The target is the iron-sulfur cluster assembly scaffold protein IscU 2 from Archaeoglobus fulgidus.

Target sequence: MYSDKVFDHFQNPRNVGKIEDADGVGTVGNPVCGDLMTIYIKVKDNRIEDIKFQTFGCAAAIATSSMATEMAKGKTIEEALKITRDAVAEALGGLPKQKMHCSNLAADALRRAIVDYFRKNGKIDKIKELGLEKELEKMEKGEMDDHGEYCEA

Starting minibinder sequence: NEEADALYQQVDPEEARAIFDDRLLFYYLIYLKVARKYRDDPEKRREKYAEKREAALRLVEWRRELHSKNPEVQALIDEFLERFERMLAGFLQ

The two are predicted to dock like this:
């Protein structure tokens, strides 16, 4: 059973859209498997100044993306990296277990948006310092998640 | 940005149909909650149905833009809207 917060964030999603001149863009999933999530960020003074999302996903995916982007807005990069799938689900008042992995992907997309930001600005040292090398490998078509994490599999 | 946009034009229509079926179920649950909560207040109930419909139509417009260059998905959005309005008509009786 879904909480009232899930219904609210589904019907009135926050931060929907894209940012044309985004500082970082992160995508997880793929169009063939029914899960596709993109987060756009603007960064100023090491903070998420603006954040938007697009998703091809179920109602739960919209609600989790709405909540995750609200949690990240205004945070430092380091604070935003601490936002987990579990934290998003808890903030929404819980999710069915089968939705935790396949529909709760916004935190992963945010992490990729942050890696993209550092990469575009030549800050590979920051990627290393923050322990994000594995995510960079996945983004550069590493093998384990080369079409995004798909929790049904 | 352009690479991400292209992915949303390549979505599989069969997966899109499954997602729209999930959406329709979610709206059914929303309308059931309204019908139950305002059982004894038909005027308030109708007001809330209209409010939830407006929110749903905003999401439909978002979907049309998101998949603007995929005619198969656009056709599925049209089918979803017809099913959604039929469902709402049932609640308005």
């Amino acid at each position: 059973m879904y909480s009232d917060k899930v219904f609210d964030h589904f019907q009135n999603p926050r931060n929907v859209g894209k940012i044309e001149d985004a500082d970082g863009v992160g995508t997880v999933g793929n169009p063939v498997c029914g899960d596709l999530m993109t987060i756009y960020i603007k960064v100023k003074d090491n903070r998420i100044e603006d954040i938007k999302f697009q998703t091809f996903g179920c109602a739960a995916a919209i609600a989790t993306s709405s909540m995750a982007t609200e949690m990240a807005k205004g945070k430092t990069i380091e604070e935003a990296l601490k936002i987990t799938r579990d934290a998003v689900a808890e903030a929404l008042g819980g999710l069915p277990k089968q939705k935790m992995h396949c529909s709760n992907l916004a935190a992963d997309a945010l992490r990729r948006a942050i890696v993209d930001y550092f990469r575009k600005n030549g800050k590979i040292d920051k990627i290393k310092e923050l322990g994000l090398e594995k995510e960079l490998e996945k983004m550069e078509k590493g093998e384990m998640d080369d079409h995004g994490e798909y929790c049904e599999a | 940005n352009e690479e991400a946009d292209a992915l949303y034009q390549q979505v599989d229509p069969e997966e899109a149909r499954a997602i729209f079926d999930d959406r329709l179920l979610f709206y059914y649950l929303i309308y059931l909650k309204v019908a139950r909560k305002y059982r004894d207040d038909p005027e308030k109930r109708r007001e809330k149905y209209a409010e939830k419909r407006e929110a749903a139509l905003r999401l439909v417009e978002w979907r049309r833009e998101l998949h603007s260059k995929n005619p198969e998905v656009q056709a599925l959005i049209d089918e979803f809207l017809e099913r959604f309005e039929r469902m709402l008509a049932g609640f308005l009786q």

All structures and binding effects described here are model predictions, not experimental findings.

Round 1 makes the replacements W62→F and L66→N in binder helix 3, and the pair is predicted to destabilize the complex greatly. Binder W62 lies against target V16, F53 and I62 and hydrogen-bonds to target Q54. Phenylalanine cannot form that bond and no longer reaches target F53 or I62, while position 66 moves from target Q54 to K18. Losing the indole is a plausible cause, though neither replacement is tested alone. The starting design remains the parent sequence.

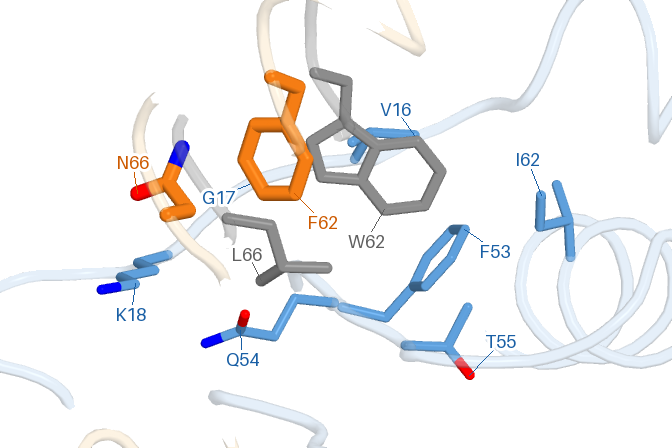
W62→F and L66→N near target V16, K18, F53, Q54 and I62, with old side chains in gray, new ones in orange and target residues in blue. Only one of the repeated predictions is pictured each time, with dashes for its possible hydrogen bonds; the discussion ignores those that don't recur across predictions.

Round 2 tries D12→L in the loop after binder helix 1, with no appreciable change in silico. A backbone hydrogen bond with target P31 gives way to nonpolar contact with target V32, possibly an even trade. The replacement is not kept.

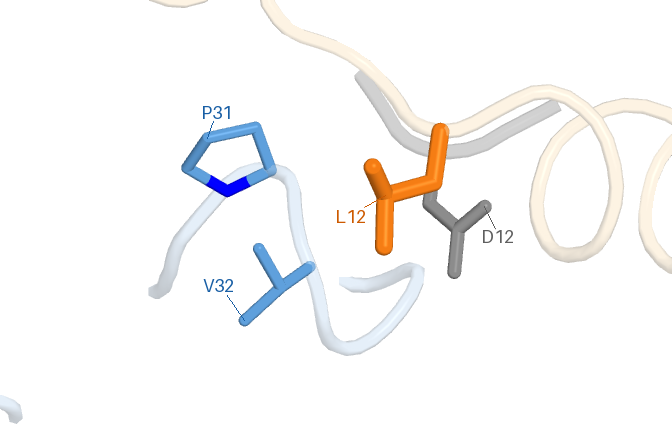
D12→L beside target P31 and V32.

Round 3 combines N1→I, L7→Y, Y8→L and A16→M, and the variant underperforms badly in silico. In the parent sequence, Y8 of helix 1 nestles among target L36, T38, Q54, T55 and F56 and hydrogen-bonds to T38 and Q54. Leucine has neither its ring nor its hydroxyl. However, the variant cannot be placed reliably on the target, so its contacts are unknown and no single replacement can be blamed.

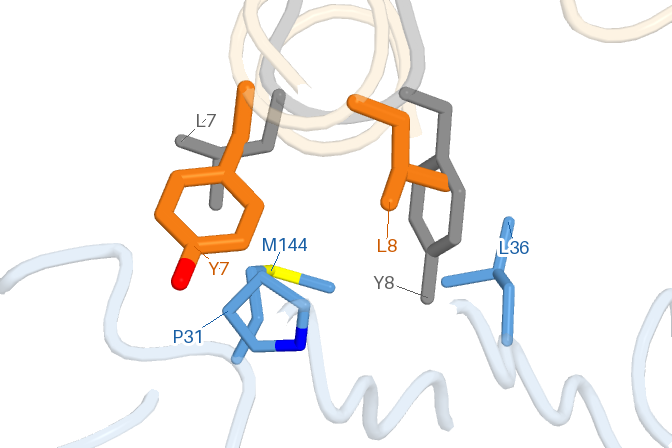
Y8→L and L7→Y with target P31, L36 and M144, the old binder overlaid on the new pose.

In round 4, Y8→S, Q10→W, V11→I and R58→Q together are predicted to destabilize the complex severely. Binder Q10 and R58 only graze the target in the parent sequence, whereas V11 rests on target P31 and F56. Serine is too short to fill the space of binder Y8, which makes it a suspect, but again there is no trustworthy binding geometry to inspect.

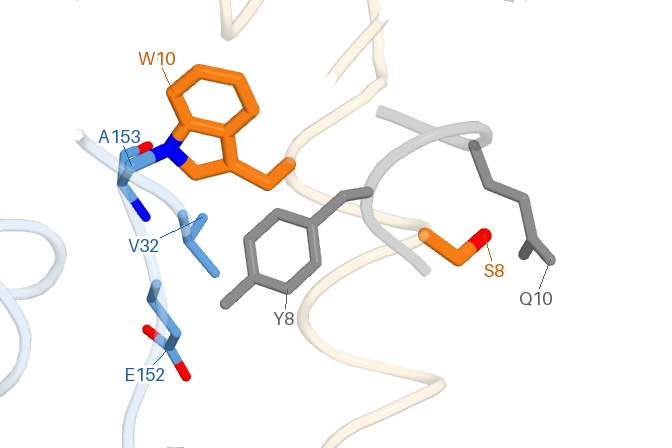
Y8→S and Q10→W with target V32, E152 and A153, the old binder overlaid on the new pose.

Round 5 introduces A4→S and D5→Y in helix 1 and underperforms the parent sequence by a wide margin in silico. Binder A4 sits at the edge of contact with target T27, T38 and Y40, and binder D5 forms a salt bridge with target K18. Tyrosine removes the charge that this bridge needs, which may contribute, although the variant's placement is too uncertain to show what either new residue does.

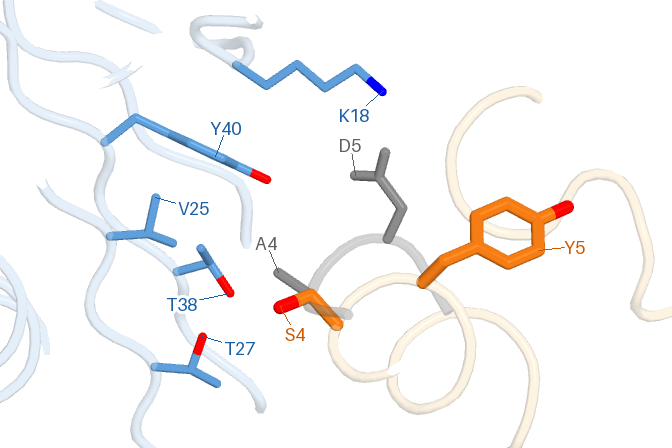
A4→S and D5→Y near target K18, T27, T38 and Y40.

Round 6 brings A4→V, D12→S, E15→A and I19→V, a set that is predicted to stabilize the complex. The larger binder V4 now packs against T38 on a target strand. Binder S12 keeps the backbone hydrogen bond with target P31 and adds a bond to the backbone of target V32. In binder helix 2, A15 gives up target C33 and G34 but stays on F56, and V19 covers target F56 and G57 as isoleucine did. Closer packing and the removal of acidic side chains near a largely nonpolar surface could both help, but the credit cannot be divided. All four replacements enter the parent sequence.

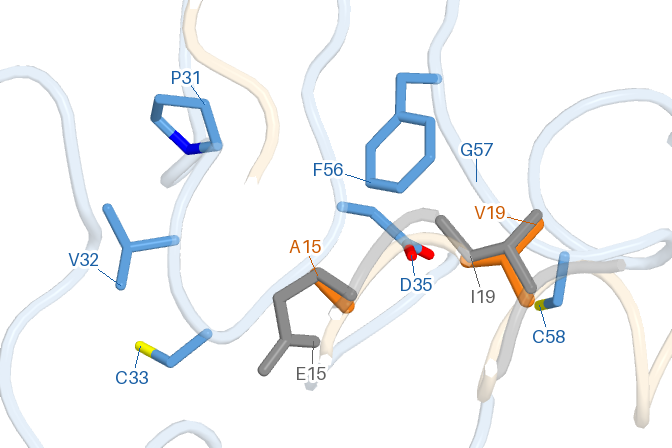
I19→V and E15→A near target C33, F56, G57 and C58.

Round 7 tests N1→I alone, which underperforms in silico. Asparagine at the binder's N-terminus hydrogen-bonds to the backbone of target E20, whereas isoleucine only brushes target V25 and K120. A polar residue probably suits this position because a hydrophobic one finds little to bury itself against.

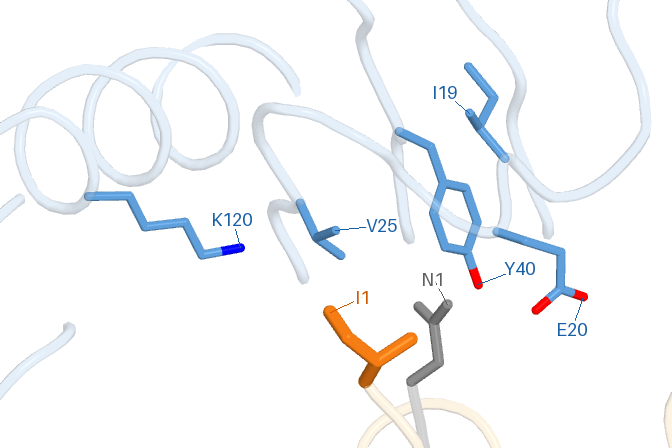
N1→I with target E20, V25, Y40 and K120.

Round 8 pairs F26→W with K33→I in helix 2, and predicted stability is essentially unchanged. Tryptophan meets the same target residues as phenylalanine: Y2, V6, F7, F10 and A59. Binder I33 loses the lysine's salt bridge with target D4 and most of its contact with target F7. Either the larger ring and the missing bridge both matter little, or their effects cancel. Neither replacement is carried forward.

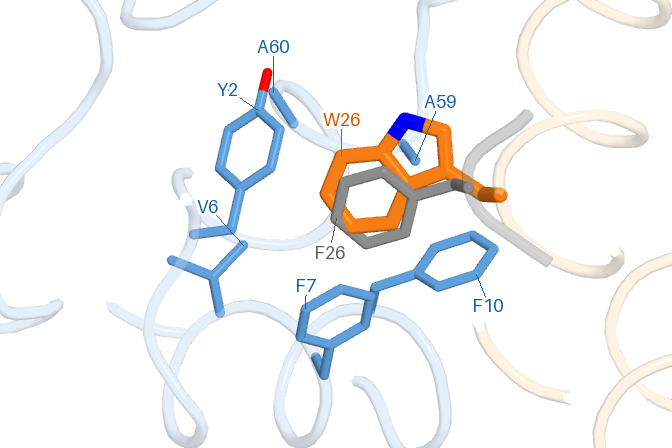
F26→W among target Y2, V6, F7, F10 and A59.

With A18→P and V19→I, also in helix 2, round 9 performs on a par with the parent sequence in silico. Binder position 18 has no lasting target contact as either residue. Binder I19 adds target C58 to its contacts with F56 and G57, but binder A15 comes off target F56, and the hydrogen bonds to the backbone of target E20 and V32 disappear. These shifts may offset each other, and the parent sequence stands.

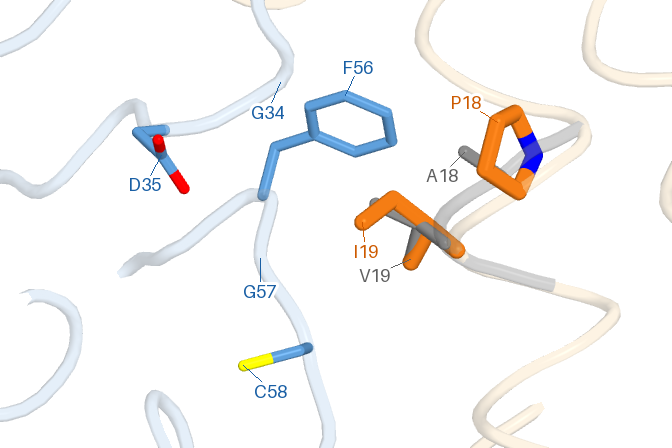
V19→I and A18→P near target F56, G57 and C58.

Round 10 makes the single replacement L7→F in helix 1, which is predicted to destabilize the complex strongly. Leucine leans on target L36, and phenylalanine keeps that contact while also reaching target P31 and M144. Binder N1 loses its bond to target E20, but the contacts do not explain so large a drop. Touching more of the target does not guarantee a better prediction.

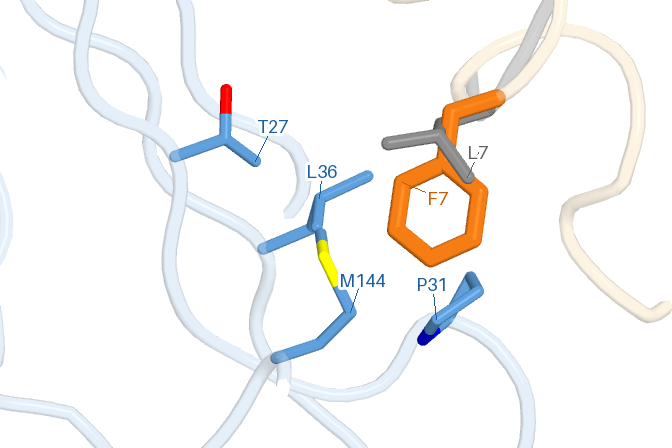
L7→F with target T27, P31, L36 and M144.

Round 11 combines L7→N, A15→F, R23→W and I30→Y, and the result underperforms in silico. Binder F15 extends from target F56 to V32, C33 and Y150, and binder W23 adds target C58 while keeping the arginine's contacts. On the other hand, binder N7 largely lets go of target L36, and binder Y30 retains target F7 but loses F10 and Q11. The packing lost at positions 7 and 30 may outweigh the gains, though the effects cannot be separated.

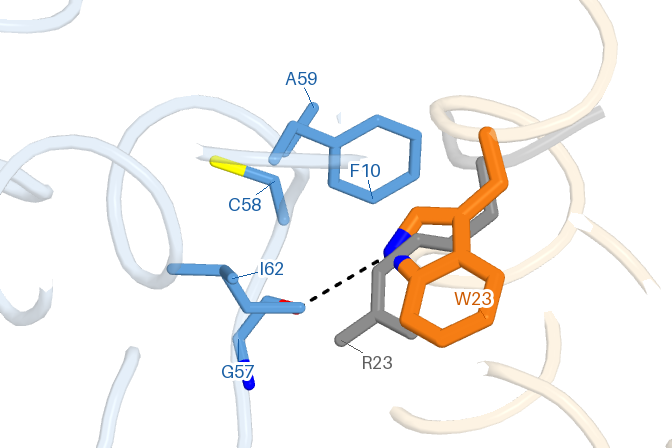
R23→W near target F10, G57, C58 and I62.

In round 12, F26→M slightly outperforms the parent sequence in silico. Methionine stays against target Y2, F7, F10 and A59 and gives up V6. Its flexible nonpolar chain may settle more easily among these aromatic rings. The hydrogen bond from binder N1 to target E20 also disappears, suggesting that this bond alone does not account for round 7. M26 is carried forward.

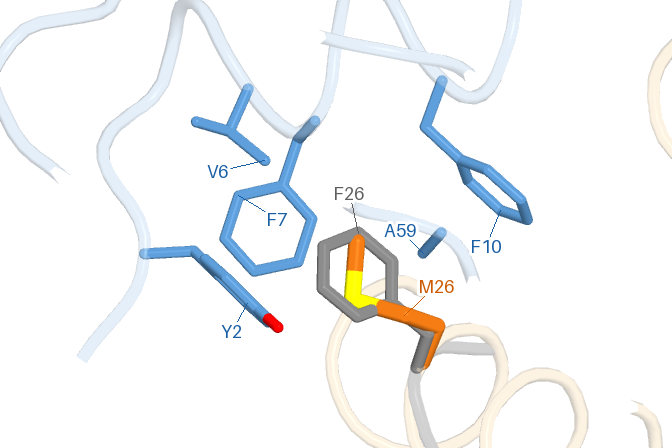
F26→M among target Y2, V6, F7, F10 and A59.

Round 13 places A55→Q and A56→Q in helix 3 and is predicted to destabilize the complex. Binder A55 scarcely reaches target Q11, whereas Q55 hydrogen-bonds to target Q11 and N12. Position 56 makes no consistent contact either way. Elsewhere, binder D22 loses a salt bridge with target K99, and binder S12 and L29 come away from target V32 and F7, respectively. The new bonds, which must compete with water, may be too weak to repay those losses.

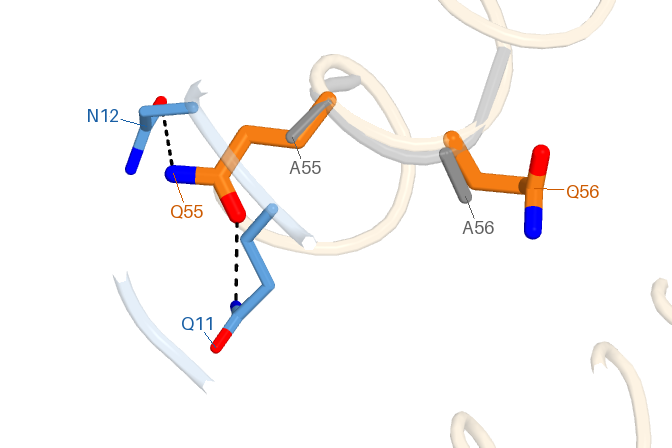
A55→Q and A56→Q with target Q11 and N12.

Round 14 tries A18→R in helix 2, leaving predicted stability about where it was. Unlike alanine, arginine is long enough to hydrogen-bond to the backbone of target C33. The cost of holding such a flexible side chain in place may cancel the benefit, and the parent sequence keeps A18.

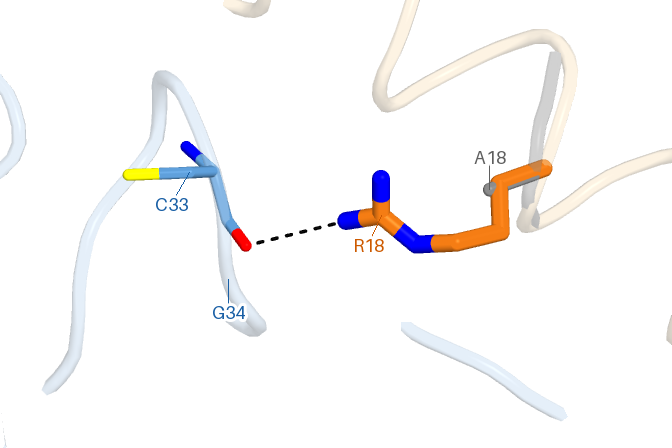
A18→R beside target C33 and G34.

Round 15 joins R23→Y in helix 2 with R63→Q in helix 3, and together they are predicted to stabilize the complex. Binder Y23 preserves the arginine's packing against target F10 and I62 and its hydrogen bond to the G57 backbone, and it also lies against target G57 and C58. Binder Q63 loses the hydrogen bond that R63 made to the backbone of target T55. A ring with a polar tip seems well suited to a nonpolar patch bordered by accessible backbone, but neither replacement is isolated, and removing positive charge could matter too. Both join the parent sequence.

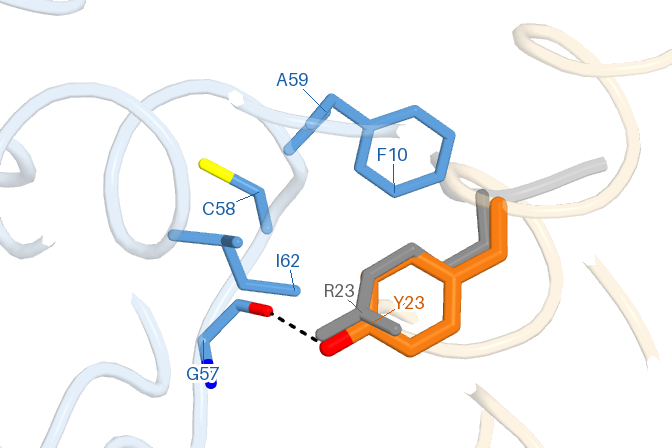
R23→Y near target F10, G57, C58 and I62.

Round 16 makes Y8→N, D22→M, M26→W and L29→Y, and the variant greatly underperforms in silico. Binder N8 only skims target L36 and F56, giving up the tyrosine's packing and hydrogen bonds. Binder M22 stays on target C58 but loses the bond to the A59 backbone, binder W26 adds target V6, and binder Y29 leaves target F7. The salt bridges to target K18 and D4 also vanish. Losing binder Y8 is a likely contributor, consistent with rounds 3 and 4, although it is never replaced alone.

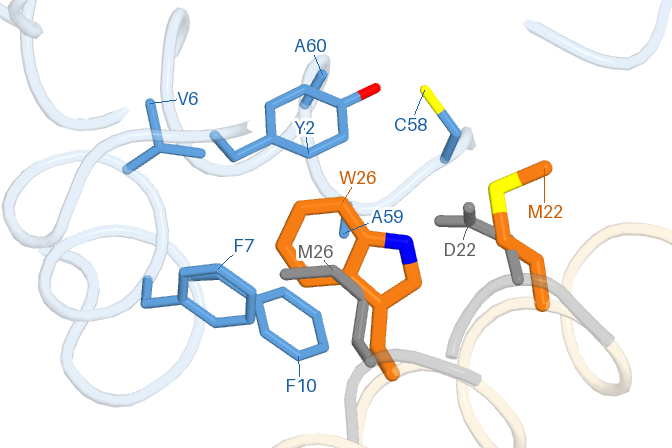
M26→W and D22→M near target Y2, V6, F7, F10, C58 and A59.

The best design is therefore the one from round 15, which carries A4→V, D12→S, E15→A, I19→V, R23→Y, F26→M and R63→Q. It far outperforms the starting design in silico, and its interface is predicted with confidence.

Final sequence: NEEVDALYQQVSPEAARAVFDDYLLMYYLIYLKVARKYRDDPEKRREKYAEKREAALRLVEWQRELHSKNPEVQALIDEFLERFERMLAGFLQ

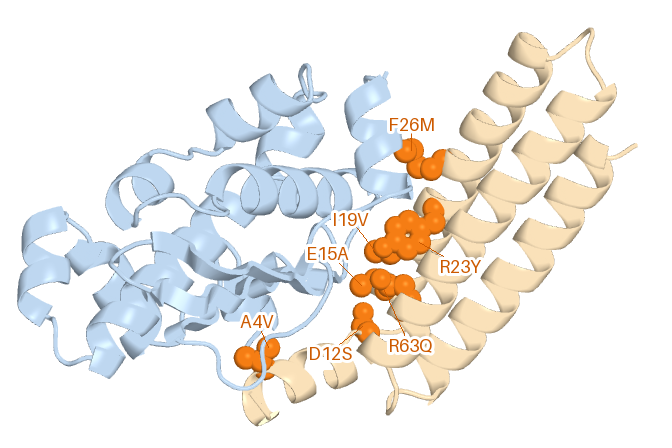
The whole final complex, with the target in pale blue, the binder in pale orange and the side chains that differ from the start as orange spheres.

The predictions favor a binder that covers both the target's strands around T38, Q54 and F56 and its helical patch around F7 and F10. On the strands, they favor tyrosine at binder position 8 and tryptophan at 62, large rings that both pack and hydrogen-bond. Small nonpolar residues support these, with binder V4 on target T38 and binder V11, A15, A16 and V19 around target F56, while an acid at position 5 faces target K18. Around target F7 and F10, they favor a hydrogen-bonding tyrosine at binder position 23, a sizeable hydrophobic residue at 26, with methionine slightly ahead, and isoleucine at 30. Most of these preferences are inferred from grouped replacements.

Single replacements argue directly against isoleucine at binder position 1 and phenylalanine at 7. Grouped ones argue against shrinking binder Y8 or W62, removing the charge of D5, or putting glutamines at 55 and 56. Extra contacts from peripheral positions such as 18 and 55 bring no predicted gain, so the predictions favor preserving the aromatic anchors and the close nonpolar fit around them.